Scientist: Which surface of thioesterase PaaD does this 87-residue minibinder cover?

Target: MTVDASAECRIAREMFEADTASQALGIQILELDPGHAVASMVVSETMVNGHGITHGGFVFTLADTAFAMACNGYDLPAVAARADIRFLASTRLGDTLVAEAVERARYGRNGLYDVTVRRGDDVIAEFRGDSRALPRP

Starting binder: GLYETLLLQRAGLQERLDELRRQRAEEGSSRELETEIEIAEFMLAAANEAIAALEAGDEDYDAEEVAAAIHKYMKKEGILPEQLKNQ

Predicted complex (target, then binder):
């Protein structure tokens, strides 16, 4: 984490620390703030098809992780209410993918997030997520 | 009151969305334009939700908070209806 905020974004930090699925994929959180997150992943041998092309589900998982961190960066846990992805370019074994989630709007318990997934300067996918914060216990 | 405010906001948001969609049809898409459309759609959905809640008498729905969020967006975008400009 590039932000020194052990009390800041506590829900997101604790969620990621327990997220064995994302960690098994080698997903790293590079930046985390309320409504903003950057995550990375290197495409591994377990992520590609027989032509060496990344299965889209792994790209989706990277984007979804960045989205989840951004929307859980506030003081209430949040869940996905809707998500979609547009795949713009294929990627291959060894590519480093970086997903940046940005909050576009928020009202009440609802948030709208865009996630851009890049390989270097090339946008390889665009993801949109609608979040919903859970009520206080 | 709040209901009339939301009706004015919804009308303004629909007009904004229609203009953005017309721009896309005429000039083609861009990431920036798609983002503007997404935000407008999100805010229009918020207005519709708040209006439906008021019409249903849902006292647990905080329609004032939603109207405030829409107002902030509309003011930032310079699309605040004339009837609401002194709020």
């Amino acid at each position: 984490m590039t932000v020194d905020a052990s009390a800041e974004c506590r829900i997101a930090r604790e969620m990621f620390e327990a997220d064995t699925a994302s960690q098994a994929l080698g997903i790293q959180i590079l930046e985390l703030d309320p409504g903003h997150a950057v995550a990375s992943m290197v495409v591994s041998e377990t992520m590609v098809n027989g032509h060496g092309i990344t299965h889209g589900g792994f790209v989706f998982t990277l984007a979804d992780t960045a989205f989840a961190m951004a929307c859980n960066g506030y003081d209430l846990p949040a869940v996905a209410a809707r998500a979609d992805i547009r795949f713009l370019a294929s990627t291959r074994l060894g590519d480093t993918l970086v997903a940046e989630a940005v909050e576009r709007a928020r009202y009440g318990r609802n948030g709208l997030y865009d996630v851009t997934v890049r390989r270097g300067d090339d946008v390889i996918a665009e993801f949109r997520g609608d979040s919903r914060a859970l009520p206080r216990p | 009151g709040l209901y009339e405010t939301l009706l004015l906001q919804r009308a303004g948001l629909q007009e904004r969305l229609d203009e953005l969609r017309r721009q896309r049809a005429e000039e083609g898409s861009s990431r920036e334009l798609e983002t503007e459309i997404e935000i407008a759609e999100f805010m229009l959905a918020a207005a519709n939700e708040a209006i439906a809640a008021l019409e249903a008498g849902d006292e647990d729905y905080d329609a004032e908070e939603v109207a405030a969020a829409i107002h902030k967006y509309m003011k930032k975008e310079g699309i605040l209806p004339e009837q609401l400009k002194n709020q």

Colleague: Its second and third helices lie against arginine-rich strands of the target. All structures and binding outcomes here are computed, not measured. Each round is compared with the reference, meaning the best design so far.

Scientist: Binder F42, on helix 2, rests against target A105, R106, Y107, N110, G111 and L112. Would you expect F42Y to loosen the hold?

Colleague: Yes, the predicted hold loosens, and no reliable bound arrangement emerges. The site may have trouble accommodating the added hydroxyl.

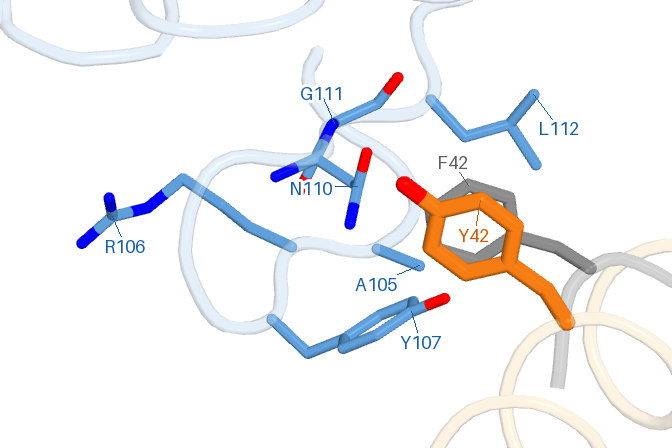
F42Y near target Y107 and L112, with the old side chain gray, the new one orange and target residues blue. These views use one predicted model apiece and draw its polar contacts as dashes; the text follows the consensus of the predictions, so the two can differ.

Scientist: Binder E49 grazes target Y107 and N110. Should I prioritize E49M?

Colleague: No, predicted binding falls, and the binder's placement becomes uncertain. Such light contacts don't explain the loss.

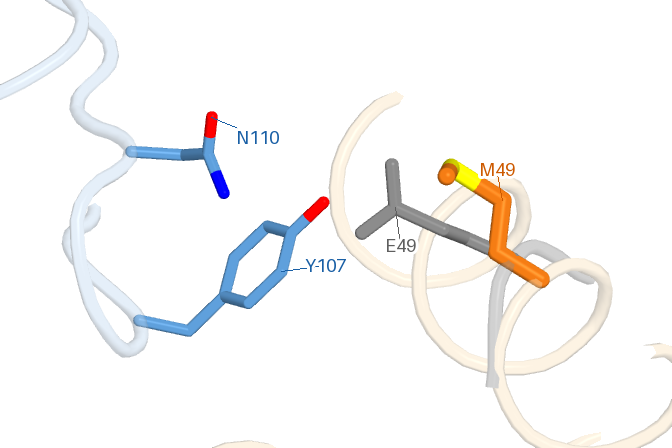
E49M beside target Y107 and N110.

Scientist: Binder E38 lies against target R128, near the like charge of target D114. Is E38W deleterious?

Colleague: Yes, it is predicted to be, with no dependable docking. Tryptophan removes the charge but is probably too bulky here.

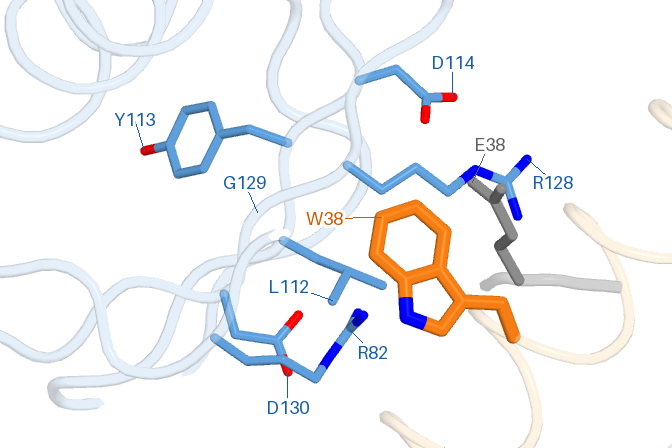
E38W with target L112, D114 and R128.

Scientist: Binder F42 covers the target patch around Y107 and L112, and binder V66, on helix 3, also meets Y107. Would F42W+V66I raise or lower binding?

Colleague: Lower it, by prediction, leaving no trustworthy complex. Both side chains grow, so crowding is plausible, but neither replacement can be blamed alone.

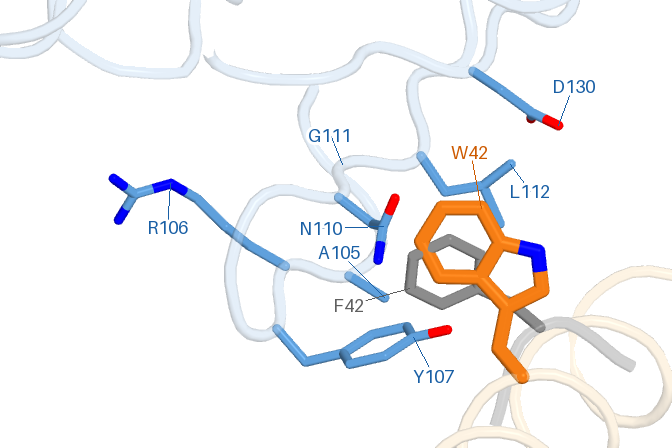
F42W with target Y107, L112 and D130.

Scientist: Say whether F42I, replacing the ring on that same patch, raises binding.

Colleague: It doesn't; computed binding drops, and the binder finds no convincing position. Hydrophobicity alone seems insufficient: branched isoleucine probably cannot cover the surface as a flat ring does.

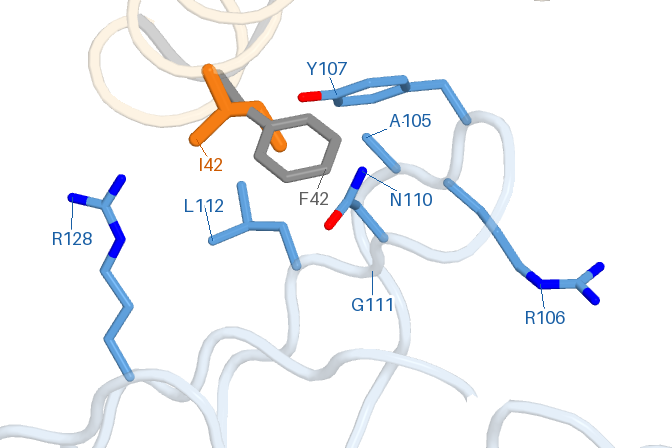
F42I laid onto the earlier design's pose, near target Y107 and L112.

Scientist: Binder R31 hydrogen-bonds to target T116 and forms a salt bridge with target E126, while binder A69 touches target Y107. Would R31Q+A69S loosen the hold?

Colleague: No, the modelled hold is about the same, so the reference stays. S69 still touches the tyrosine, while Q31 has no lasting contact. The arginine's bonds may contribute little, unless the serine offsets their loss.

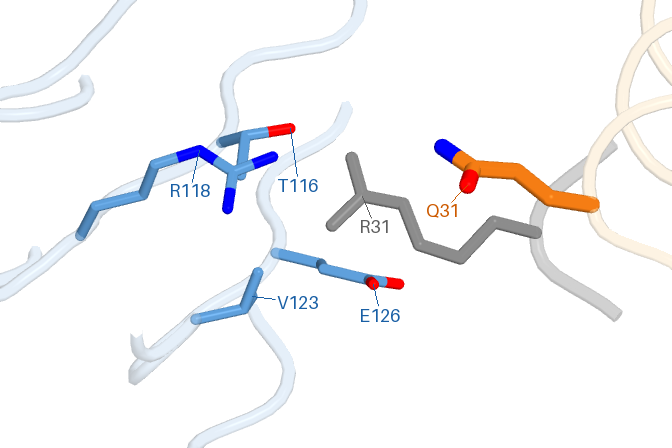
R31Q with target T116, R118 and E126.

Scientist: Binder E65 only brushes G108, in a target loop. Does E65D deserve priority?

Colleague: Not particularly; predicted binding is essentially unchanged, and it isn't kept. D65 still brushes the glycine, and binder R31 loses its hydrogen bond to target T116, again suggesting that bond matters little.

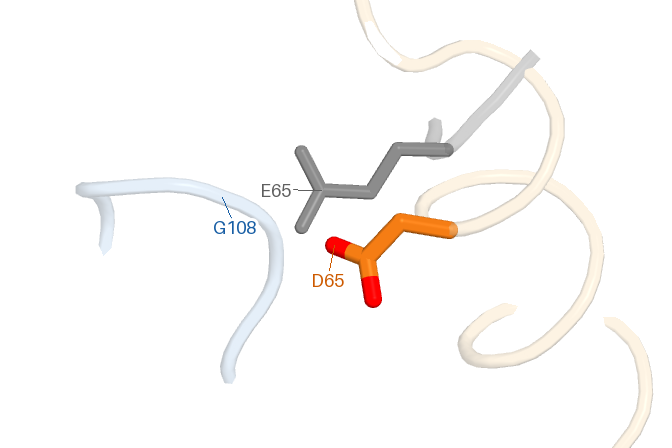
E65D beside target G108.

Scientist: Binder E41 has no persistent contact with the target. Is E41W deleterious?

Colleague: Yes, according to the prediction, and the docking becomes unreliable. The contacts offer no explanation.

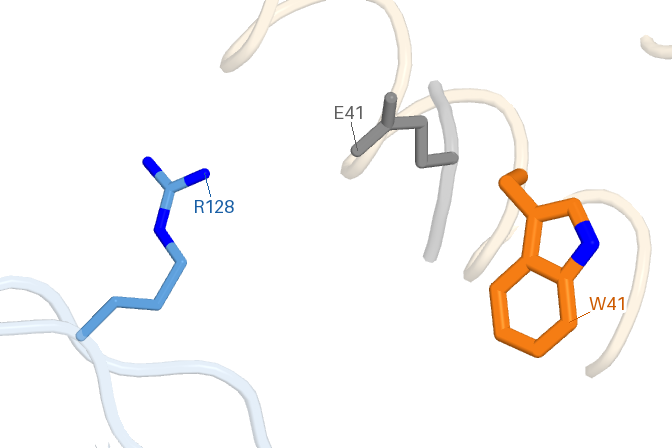
E41W near target R128.

Scientist: Return to binder E38, against target R128 and near target D114. Would E38A raise or lower binding relative to the reference?

Colleague: It is expected to raise it, and this becomes the new reference. A38 still meets R128. Alanine probably relieves repulsion from D114 without introducing tryptophan's bulk.

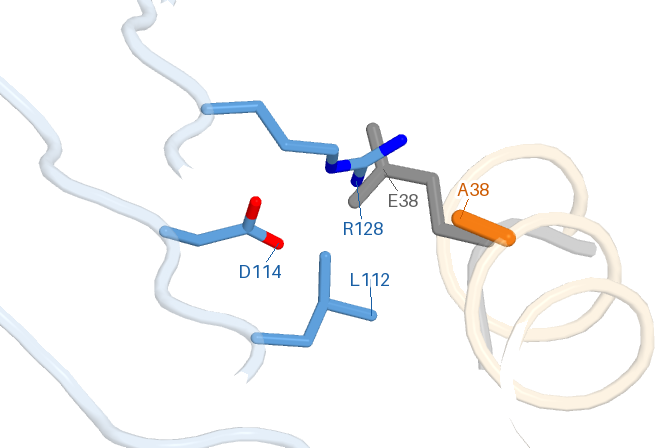
E38A with target L112, D114 and R128.

Scientist: Binder A69 sits against target Y107. Say whether A69D raises binding.

Colleague: It does in the prediction, so the reference now carries E38A+A69D. D69 keeps the tyrosine contact and adds a hydrogen bond to the backbone of target G108. A carboxylate is a good acceptor for a backbone NH, so it plausibly anchors the loop. The earlier serine showed no such bond.

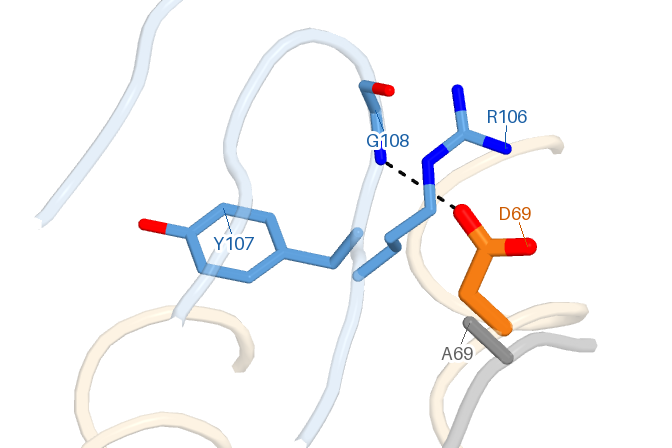
A69D with target R106, Y107 and G108.

Scientist: Binder F42 still spans the patch around target Y107 and L112. Would you expect F42D to loosen the hold?

Colleague: Yes, the predicted hold loosens greatly, with no credible bound structure. Aspartate likely sacrifices the ring's broad packing and puts a charge where shedding water is costly.

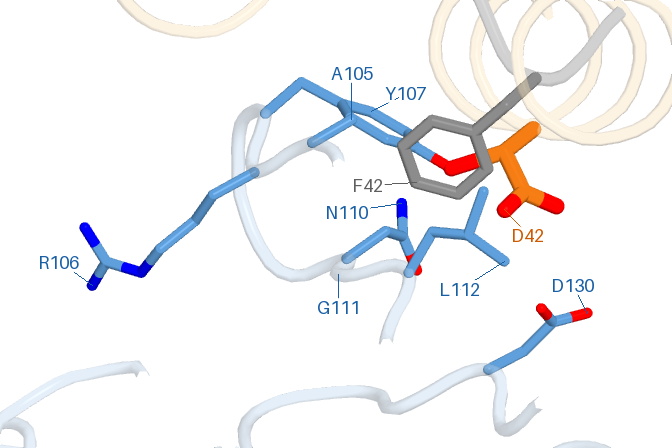
F42D with target Y107, L112 and D130.

Scientist: In this reference, binder A38 lightly touches target L112 and R128. Should I prioritize A38S?

Colleague: No, computed binding falls, although S38 gains a hydrogen bond to R128. That bond may not repay the cost of taking the hydroxyl out of water. Small and nonpolar seems to suit this position.

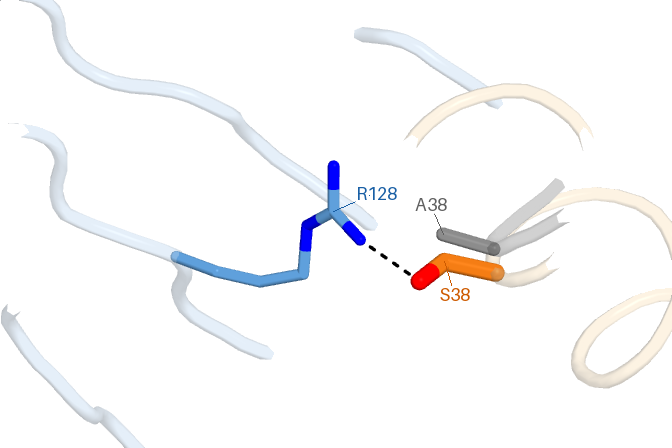
A38S beside target R128.

Scientist: Is F42S, which removes the binder's ring from the target's Y107 and L112 patch, deleterious?

Colleague: Yes, severely so in the prediction, and the binder cannot be placed with confidence. Serine is uncharged, so losing the ring's packing seems enough to do major damage.

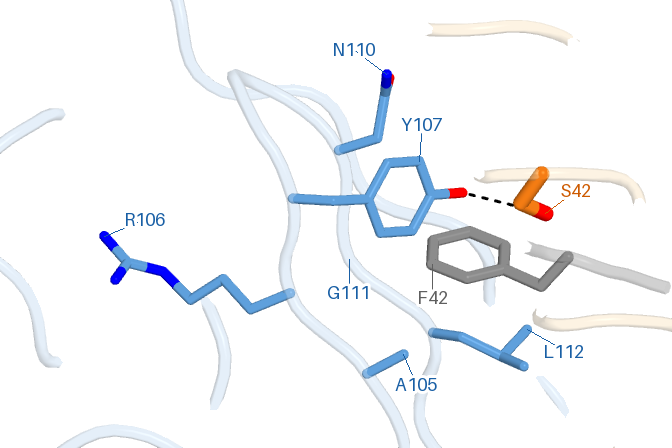
F42S with target Y107, N110 and L112.

Scientist: Binder I39 leans on target R104. Would I39D raise or lower binding?

Colleague: It is expected to lower it sharply, with no settled complex. Aspartate could in principle pair with arginine, but arginine also offers a hydrocarbon stretch, which isoleucine probably fits better.

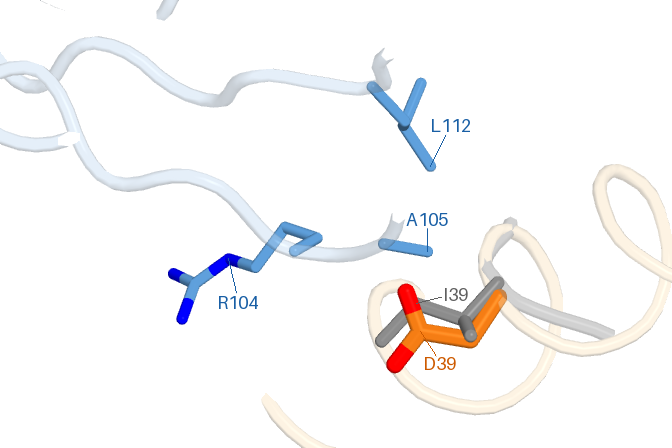
I39D laid onto the earlier design's pose, near target R104, A105 and L112.

Scientist: Binder V66 contacts target Y107. Tell me whether V66F raises binding.

Colleague: It doesn't; modelled binding falls steeply, even though F66 reaches both Y107 and G108 on the target. The contacts alone don't explain that, though the larger ring may disturb how helix 3 sits against the loop.

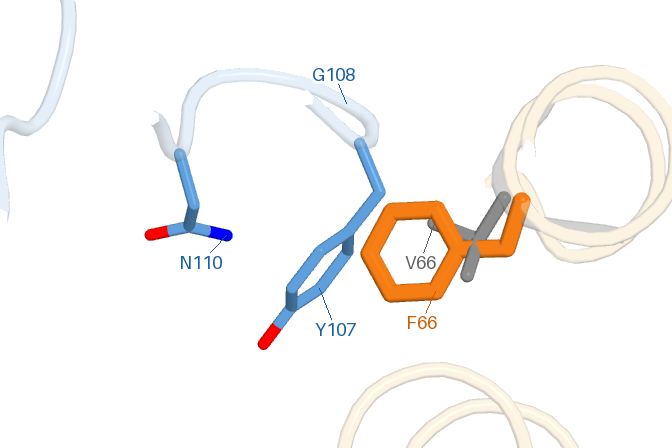
V66F with target Y107, G108 and N110.

Scientist: Binder E49 skims target Y107 and N110. Would E49D loosen the hold?

Colleague: Yes, the predicted hold weakens, despite a new hydrogen bond from D49 to Y107. Methionine also lost ground, so glutamate's length and charge may both matter.

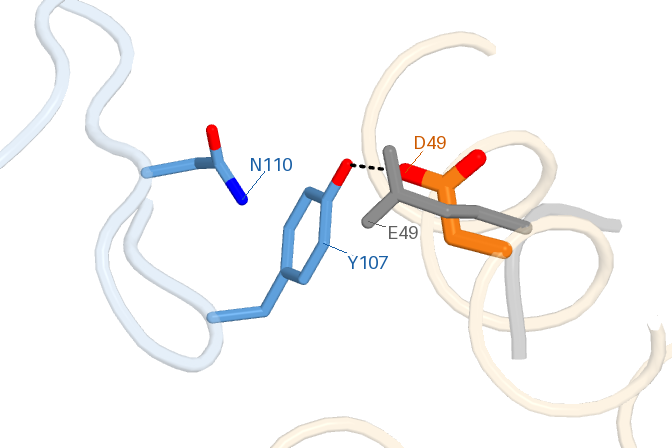
E49D beside target Y107 and N110.

Scientist: Binder R31 now forms its salt bridge with target E126 near the like charge of target R118, and binder A46 rests on target Y107. Should I prioritize R31E+A46G?

Colleague: Yes, predicted binding rises, and both replacements enter the reference. G46 only grazes Y107, while binder M43 now settles against it. E31 loses the salt bridge and sits near the like charge of E126, which looks unfavorable. Removing alanine's methyl may let the tyrosine meet the methionine, but neither replacement is tested alone, so neither gets the credit.

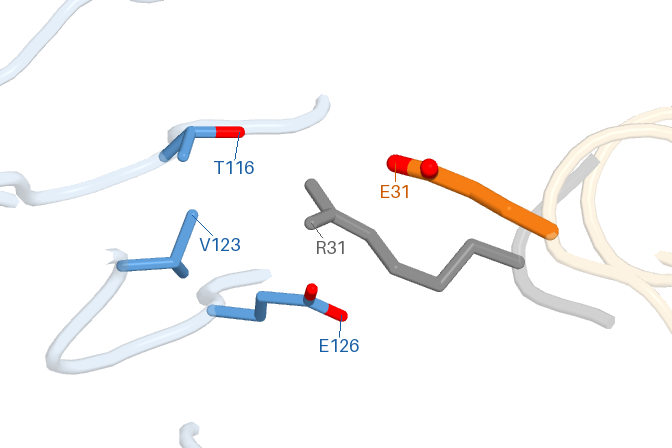
R31E with target T116, V123 and E126.

Scientist: Which design is best overall?

Colleague: The one carrying R31E+E38A+A46G+A69D. It is predicted to bind far better than the start, with a confidently modelled interface.

Its sequence: GLYETLLLQRAGLQERLDELRRQRAEEGSSEELETEIAIAEFMLAGANEAIAALEAGDEDYDAEEVAADIHKYMKKEGILPEQLKNQ

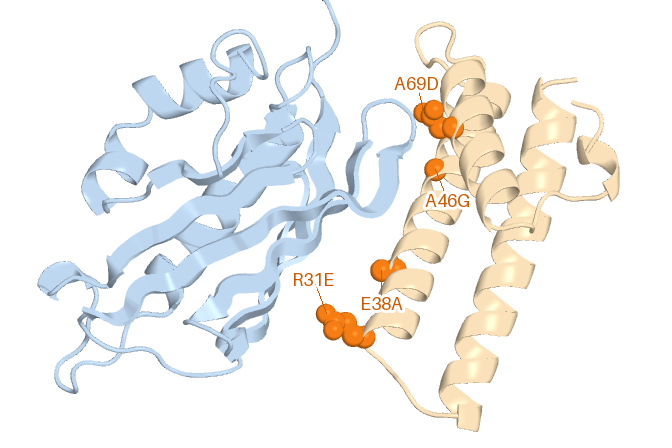
The final complex, with the target pale blue, the binder pale orange and side chains that differ from the start as orange spheres.

Scientist: So what does this target want from a binder?

Colleague: The predictions favor a closely fitted nonpolar core. Binder position 42 wants phenylalanine, which beats every alternative tried on the patch around target Y107 and L112. Binder I39 supplies a hydrophobic partner for target R104, while binder M43 and compact V66 meet target Y107.

Around that core, they favor alanine at binder position 38, near target D114 and R128, aspartate at 69 to bond with the target's G108 backbone, and the original glutamate at 49. Binder E31 and G46 are supported only as a pair.

They argue against bulky aromatics at binder positions 38, 41 and 66, aspartate at 39, and small polar residues at 42. An extra hydrogen bond is no guarantee either, as binder S38 and D49 show: it appears to help only where the side chain also suits its surroundings.